Student: The target is an RNA polymerase sigma-70 region 2 domain-containing protein from Verrucomicrobiota, possibly just one domain of it: MREGDANADSERMQVLLRRFEIPLLQFATRITSDRDRARDVVQKTFVKFQNNGAFQNPEPAAWLFTVCRNGALNVCRKDFLSWCGKRRR

The starting design is a 74-residue minibinder: MEEAIKKLLEEKVKELREKNPDIPEEDARNFLEKMIRNQFYALYAVKGEISEEEFEKLYEEAKEYIRELIKEAN

What does the site look like?

Tutor: It is largely helical, with nonpolar side chains set among arginines. Target F80 is surrounded by L16 from the binder's first helix, F31, L32 and M35 from its second, and L69, I70 and A73 from its third. Further along, binder Q39 and Y65 meet target L73, and binder A42 rests against target F27 and I31. All the structures and binding effects we discuss are inferred by computation, not observed.

Student: Round 1 is Q39R, in the binder's second helix. What happens?

Tutor: It is strongly disfavored by the calculation. Q39 lies against target L73, whereas the arginine variant has no reliable predicted pose. A longer, positive side chain may be unwelcome near target R69 and R77.

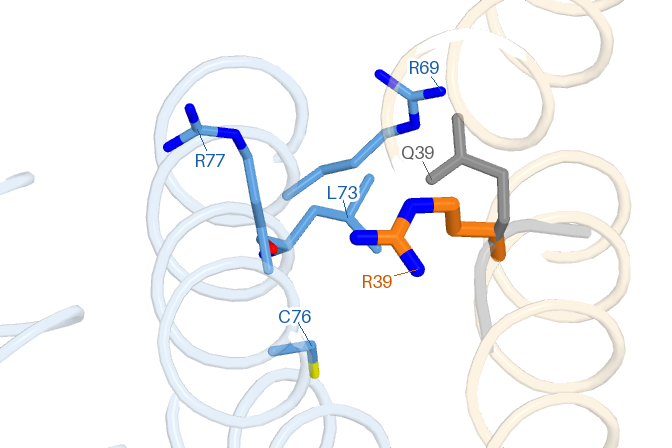
Binder Q39R is overlaid on the earlier pose near target R69, L73, C76 and R77, with the old side chain gray, the new one orange and target residues blue. In every panel, a dashed line is a polar contact in that particular model; the description keeps to bonds found in a majority of the models.

Student: What about round 2, D27Y+L69I, in the second and third helices?

Tutor: The calculation disfavors the pair. Binder D27 only grazes target W83, while L69 presses against target R77 and F80. The variant cannot be placed with confidence. Isoleucine branches closer to the backbone and may fit less well, but the tyrosine could also be responsible.

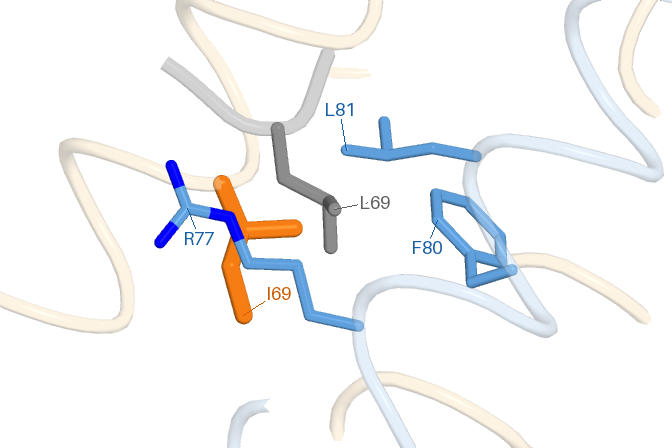
Binder L69I is shown with target R77, F80 and L81.

Student: Round 3 changes neighbors in the second helix, A42E+L43Q.

Tutor: They are heavily disfavored. Binder A42 sits against target F27 and I31, and L43 has no consistent target partner. With both changed, the binding arrangement is uncertain. A plausible cost is forcing a larger, charged group into a nonpolar spot, though neither mutation is tested alone.

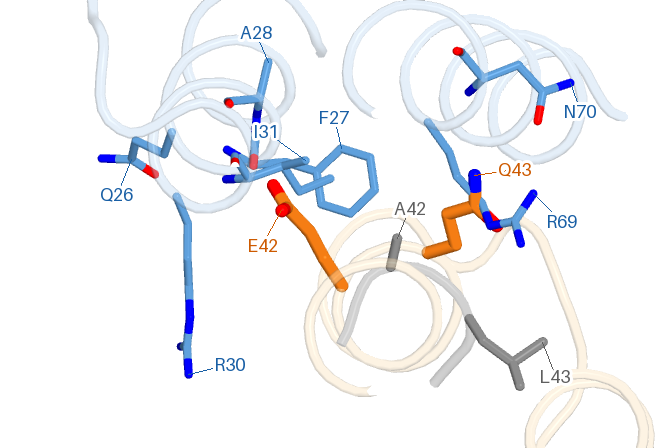
Binder A42E+L43Q is laid onto the earlier pose near target F27, R30, I31 and R69.

Student: How does I23D+A73Q fare in round 4?

Tutor: It is disfavored by a wide margin. I23, in a binder loop, leans on target W83 and R87, and A73, at the end of the third helix, touches target F80 and C84. No dependable complex emerges afterward. Both mutations make a nonpolar contact residue polar, so either could matter.

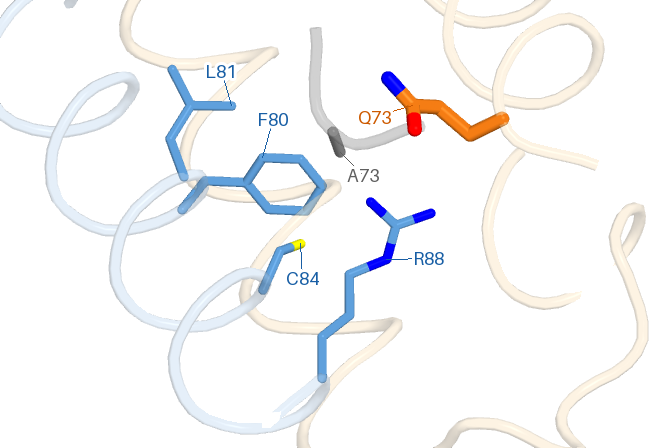
Binder A73Q is superimposed on the earlier pose beside target F80, L81, C84 and R88.

Student: And round 5, M35Q, in the second helix?

Tutor: The calculation strongly disfavors it. Methionine contacts target C76 and F80, and the glutamine variant's placement is unresolved. The side chains are similar in size, which suggests that this patch suits a greasy thioether better than an amide needing hydrogen-bond partners.

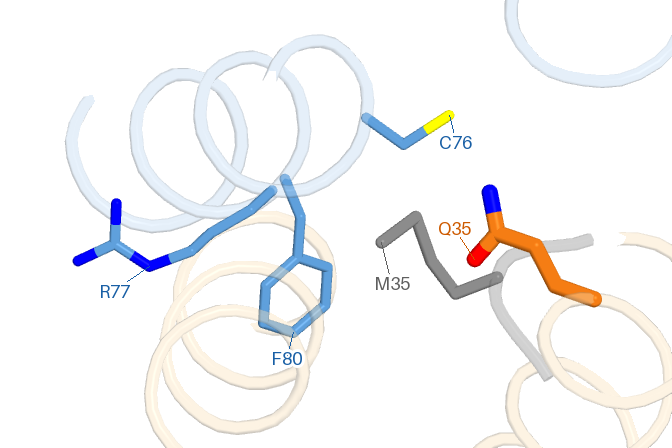
Binder M35Q is overlaid on the earlier pose with target C76, R77 and F80.

Student: Round 6 is D27G+E72L. What is the result?

Tutor: This pair is sharply disfavored, and it yields no trustworthy pose. Binder E72, in the third helix, forms a salt bridge with target R77 and touches L81. Leucine cannot supply that charge. Replacing D27, which only brushes target W83, with flexible glycine may also loosen the second helix.

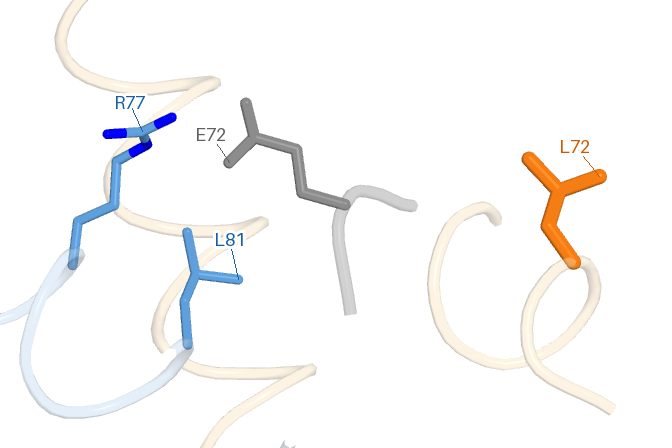
Binder E72L is laid onto the earlier pose next to target R77 and L81.

Student: What does I23L+K34R do in round 7?

Tutor: It is strongly disfavored. Binder I23 rests on target W83 and R87, while K34, in the second helix, makes no lasting target contact. The variant has no convincing placement. Both mutations preserve chemical character, and the contacts do not explain so large an effect.

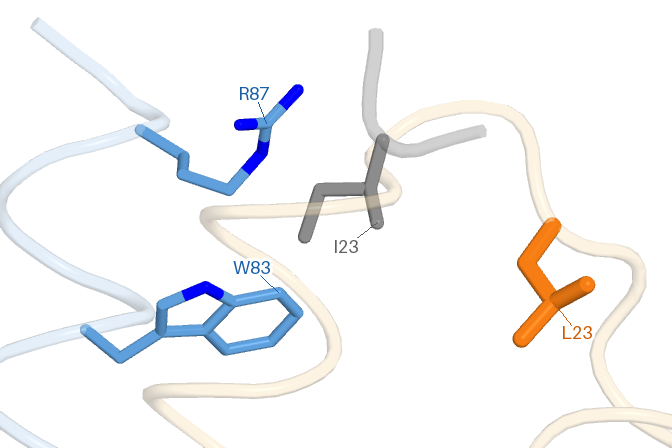
Binder I23L is superimposed on the earlier pose by target W83 and R87.

Student: Round 8 brings Q39N+A45V, both in the second helix.

Tutor: The calculation heavily disfavors them, so the starting design remains the running best. Binder Q39 touches target L73, A45 has no regular partner, and the new contacts are uncertain. Shorter, polar asparagine may cover L73 poorly, and both new residues are weaker helix formers than those they replace.

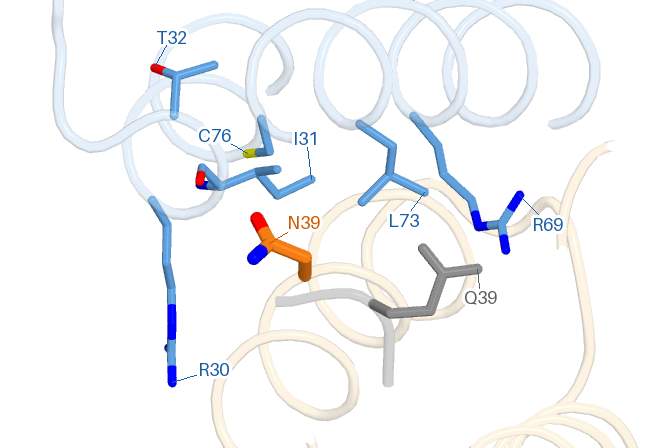
Binder Q39N is overlaid on the earlier pose near target I31, R69, L73 and C76.

Student: Round 9 is F31Y, also in the second helix. How does it do?

Tutor: It is strongly favored by the calculation and becomes the running best. Tyrosine keeps the ring contacts with target F80 and W83. Elsewhere, binder D27 gains a salt bridge to target R87, and binder M35 loses contact with target C76. The hydroxyl adds a polar edge while preserving aromatic packing, and may settle this region differently, though the contacts only partly explain the gain.

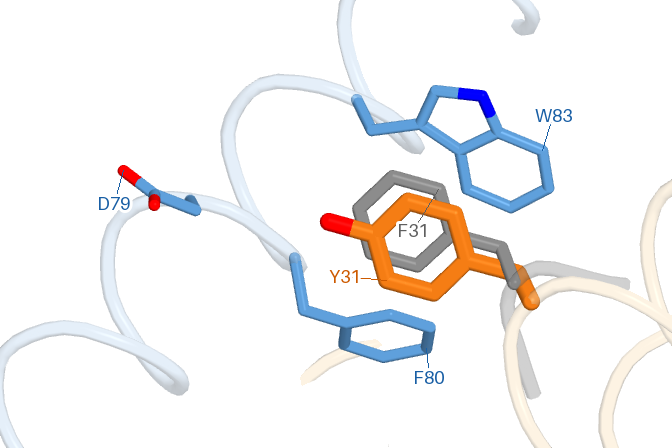
Binder F31Y is shown with target D79, F80 and W83.

Student: With Y31 carried forward, what about L16F in round 10?

Tutor: That is strongly disfavored. L16 reaches target F80 from the first helix, but with phenylalanine the model finds no secure arrangement. Several binder side chains already surround F80, so a bulky, rigid ring may crowd them.

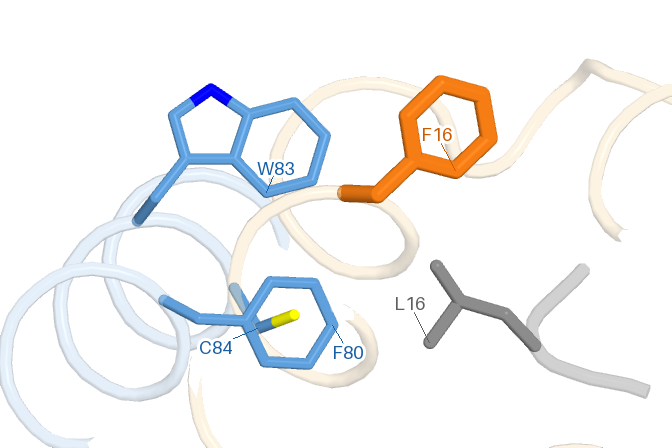
Binder L16F is laid onto the earlier pose beside target F80, W83 and C84.

Student: Round 11 makes N20L, in the loop after the first helix.

Tutor: The calculation disfavors it by a large margin. In the running best, N20 hydrogen-bonds to target R88. Leucine's side chain cannot do so, and the variant's pose is doubtful. Losing a polar partner for that arginine is a likely cost.

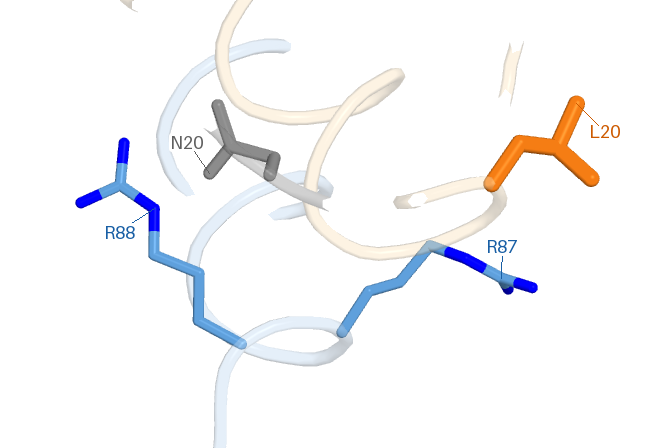
Binder N20L is superimposed on the earlier pose near target R87 and R88.

Student: And A62I, in the binder's third helix, for round 12?

Tutor: It is sharply disfavored. Binder A62 makes only glancing contact with target R69, and the isoleucine version cannot be reliably positioned. The interface offers little explanation, although the added bulk might disturb the binder's own packing.

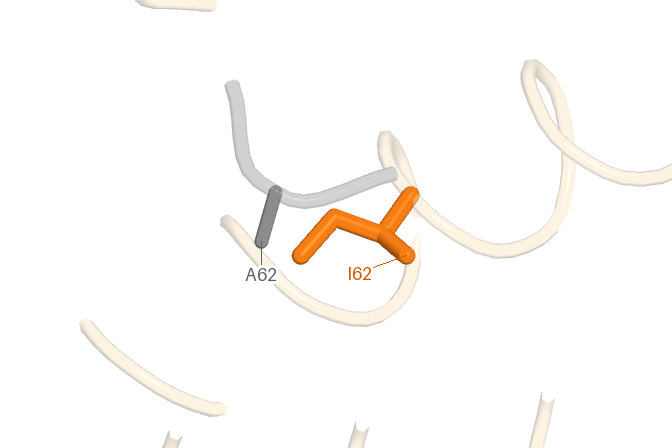
Binder A62I is overlaid on the earlier pose, with no target residue near enough to draw.

Student: What comes of Y31F+E49L in round 13?

Tutor: The combination is heavily disfavored, leaving no credible pose. Binder Y31 lies against target F80 and W83, and E49, late in the second helix, forms a salt bridge with target R19 and touches F65. The pair undoes the favored tyrosine and removes a charge partner, so the effect of E49L alone is unknown.

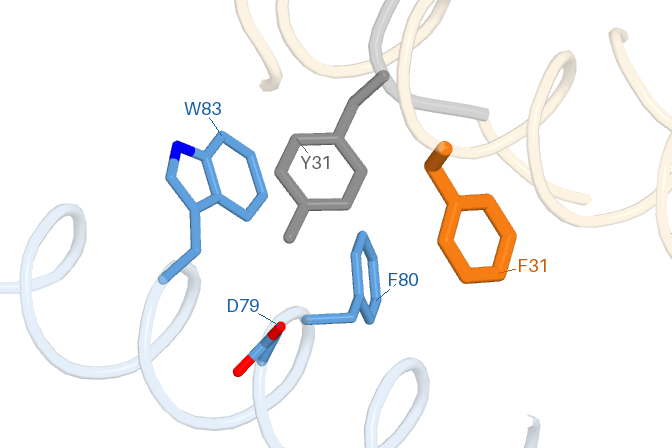
Binder Y31F appears alongside target D79, F80 and W83.

Student: Round 14 tries L69N, in the third helix.

Tutor: The calculation strongly disfavors it. Leucine contacts target R77 and F80, but asparagine scarcely reaches R77, and the binder shifts. Its N38 gains a hydrogen bond to the backbone of target R30, while its Q39 and V46 pick up target R69 and P23, respectively. However, binder N20 loses target R88, and binder I23 loses target W83 and R87. Leucine's shape and nonpolar surface seem to help hold this end in place.

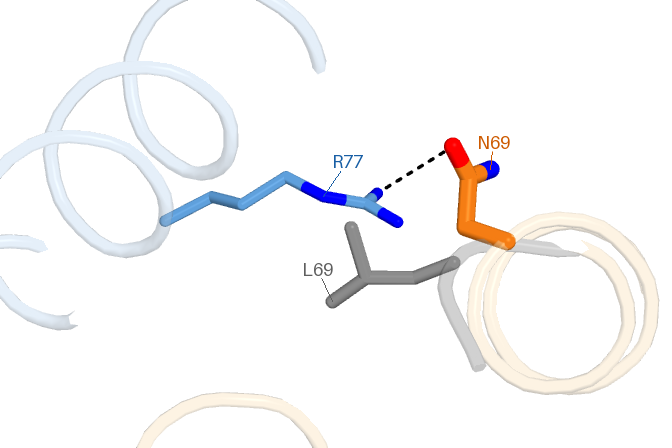
Binder L69N is shown by target R77, with the old binder laid onto the new pose.

Student: How about L32E, in the second helix, in round 15?

Tutor: It is strongly disfavored, and the running best still carries only F31Y. Binder L32 helps enclose target F80, while the glutamate variant has no well-defined placement. Putting a charge in that nonpolar cluster is probably costly.

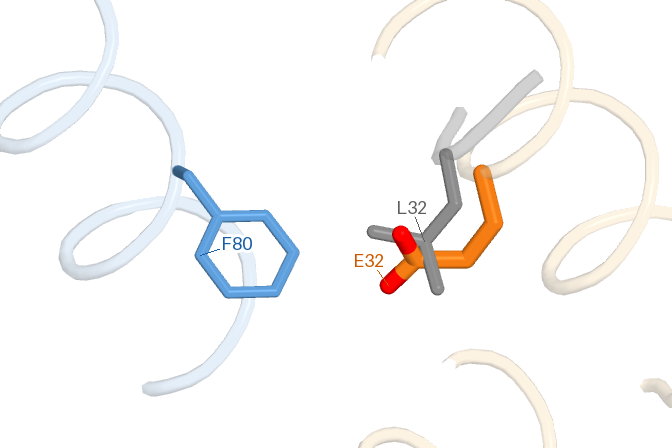
Binder L32E is superimposed on the earlier pose next to target F80.

Student: Round 16 is Q39I+L58Q, in the second and third helices. What happens?

Tutor: The pair is favored by the calculation and joins Y31 in the running best. I39 keeps the contact with target L73, now with a wholly nonpolar side chain. Q58 lies against target R69 as leucine does, and its amide adds a hydrogen bond to target T66. Binder Y31 gains a hydrogen bond to the backbone of target F80, binder E61 gains contact with R69, and binder M35 loses F80. Each mutation plausibly suits its surroundings, but neither can take the credit alone.

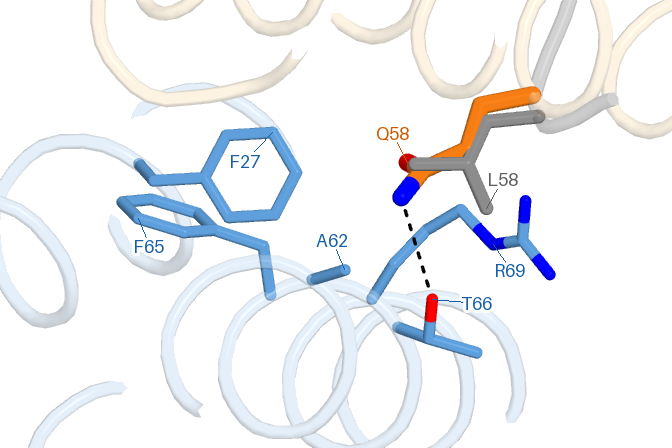
Binder L58Q is shown with target F27, A62, F65, T66 and R69.

Student: Which design comes out best overall?

Tutor: The one with F31Y+Q39I+L58Q, which is strongly favored over the start and has a confidently predicted interface: MEEAIKKLLEEKVKELREKNPDIPEEDARNYLEKMIRNIFYALYAVKGEISEEEFEKQYEEAKEYIRELIKEAN

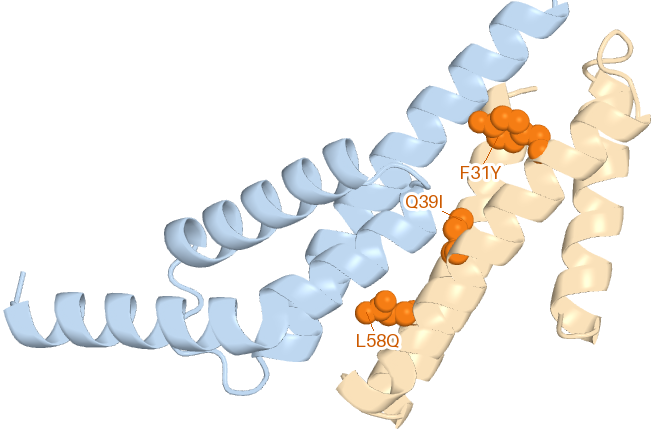
The final complex is shown with the target pale blue, the binder pale orange and the side chains of F31Y+Q39I+L58Q as orange spheres.

Student: So what does this target want from a binder?

Tutor: The predictions favor a nonpolar enclosure for target F80, built from binder L16, L32, L69, I70 and A73, plus a tyrosine at 31 that lies against F80 and W83 and can hydrogen-bond to the target backbone. The best design also keeps binder I23 on target W83 and R87, small A42 on target F27 and I31, and V46 on target F27 and F65, while binder I39 and Y65 cover target L73.

Around these, the favored design supplies polar partners: binder N20 for target R88, binder Q58 for target T66, and acidic D27, E49, E61 and E72 for target R87, R19, R69 and R77, respectively. Of those, only N20 is tested alone.

The single mutations argue against polar or charged replacements at binder 32, 35 and 69, extra bulk at 16 and 62, leucine at 20 and arginine at 39. Overall, the predictions favor closely fitted nonpolar side chains on the target's nonpolar patches, with amides and acids facing its polar rim.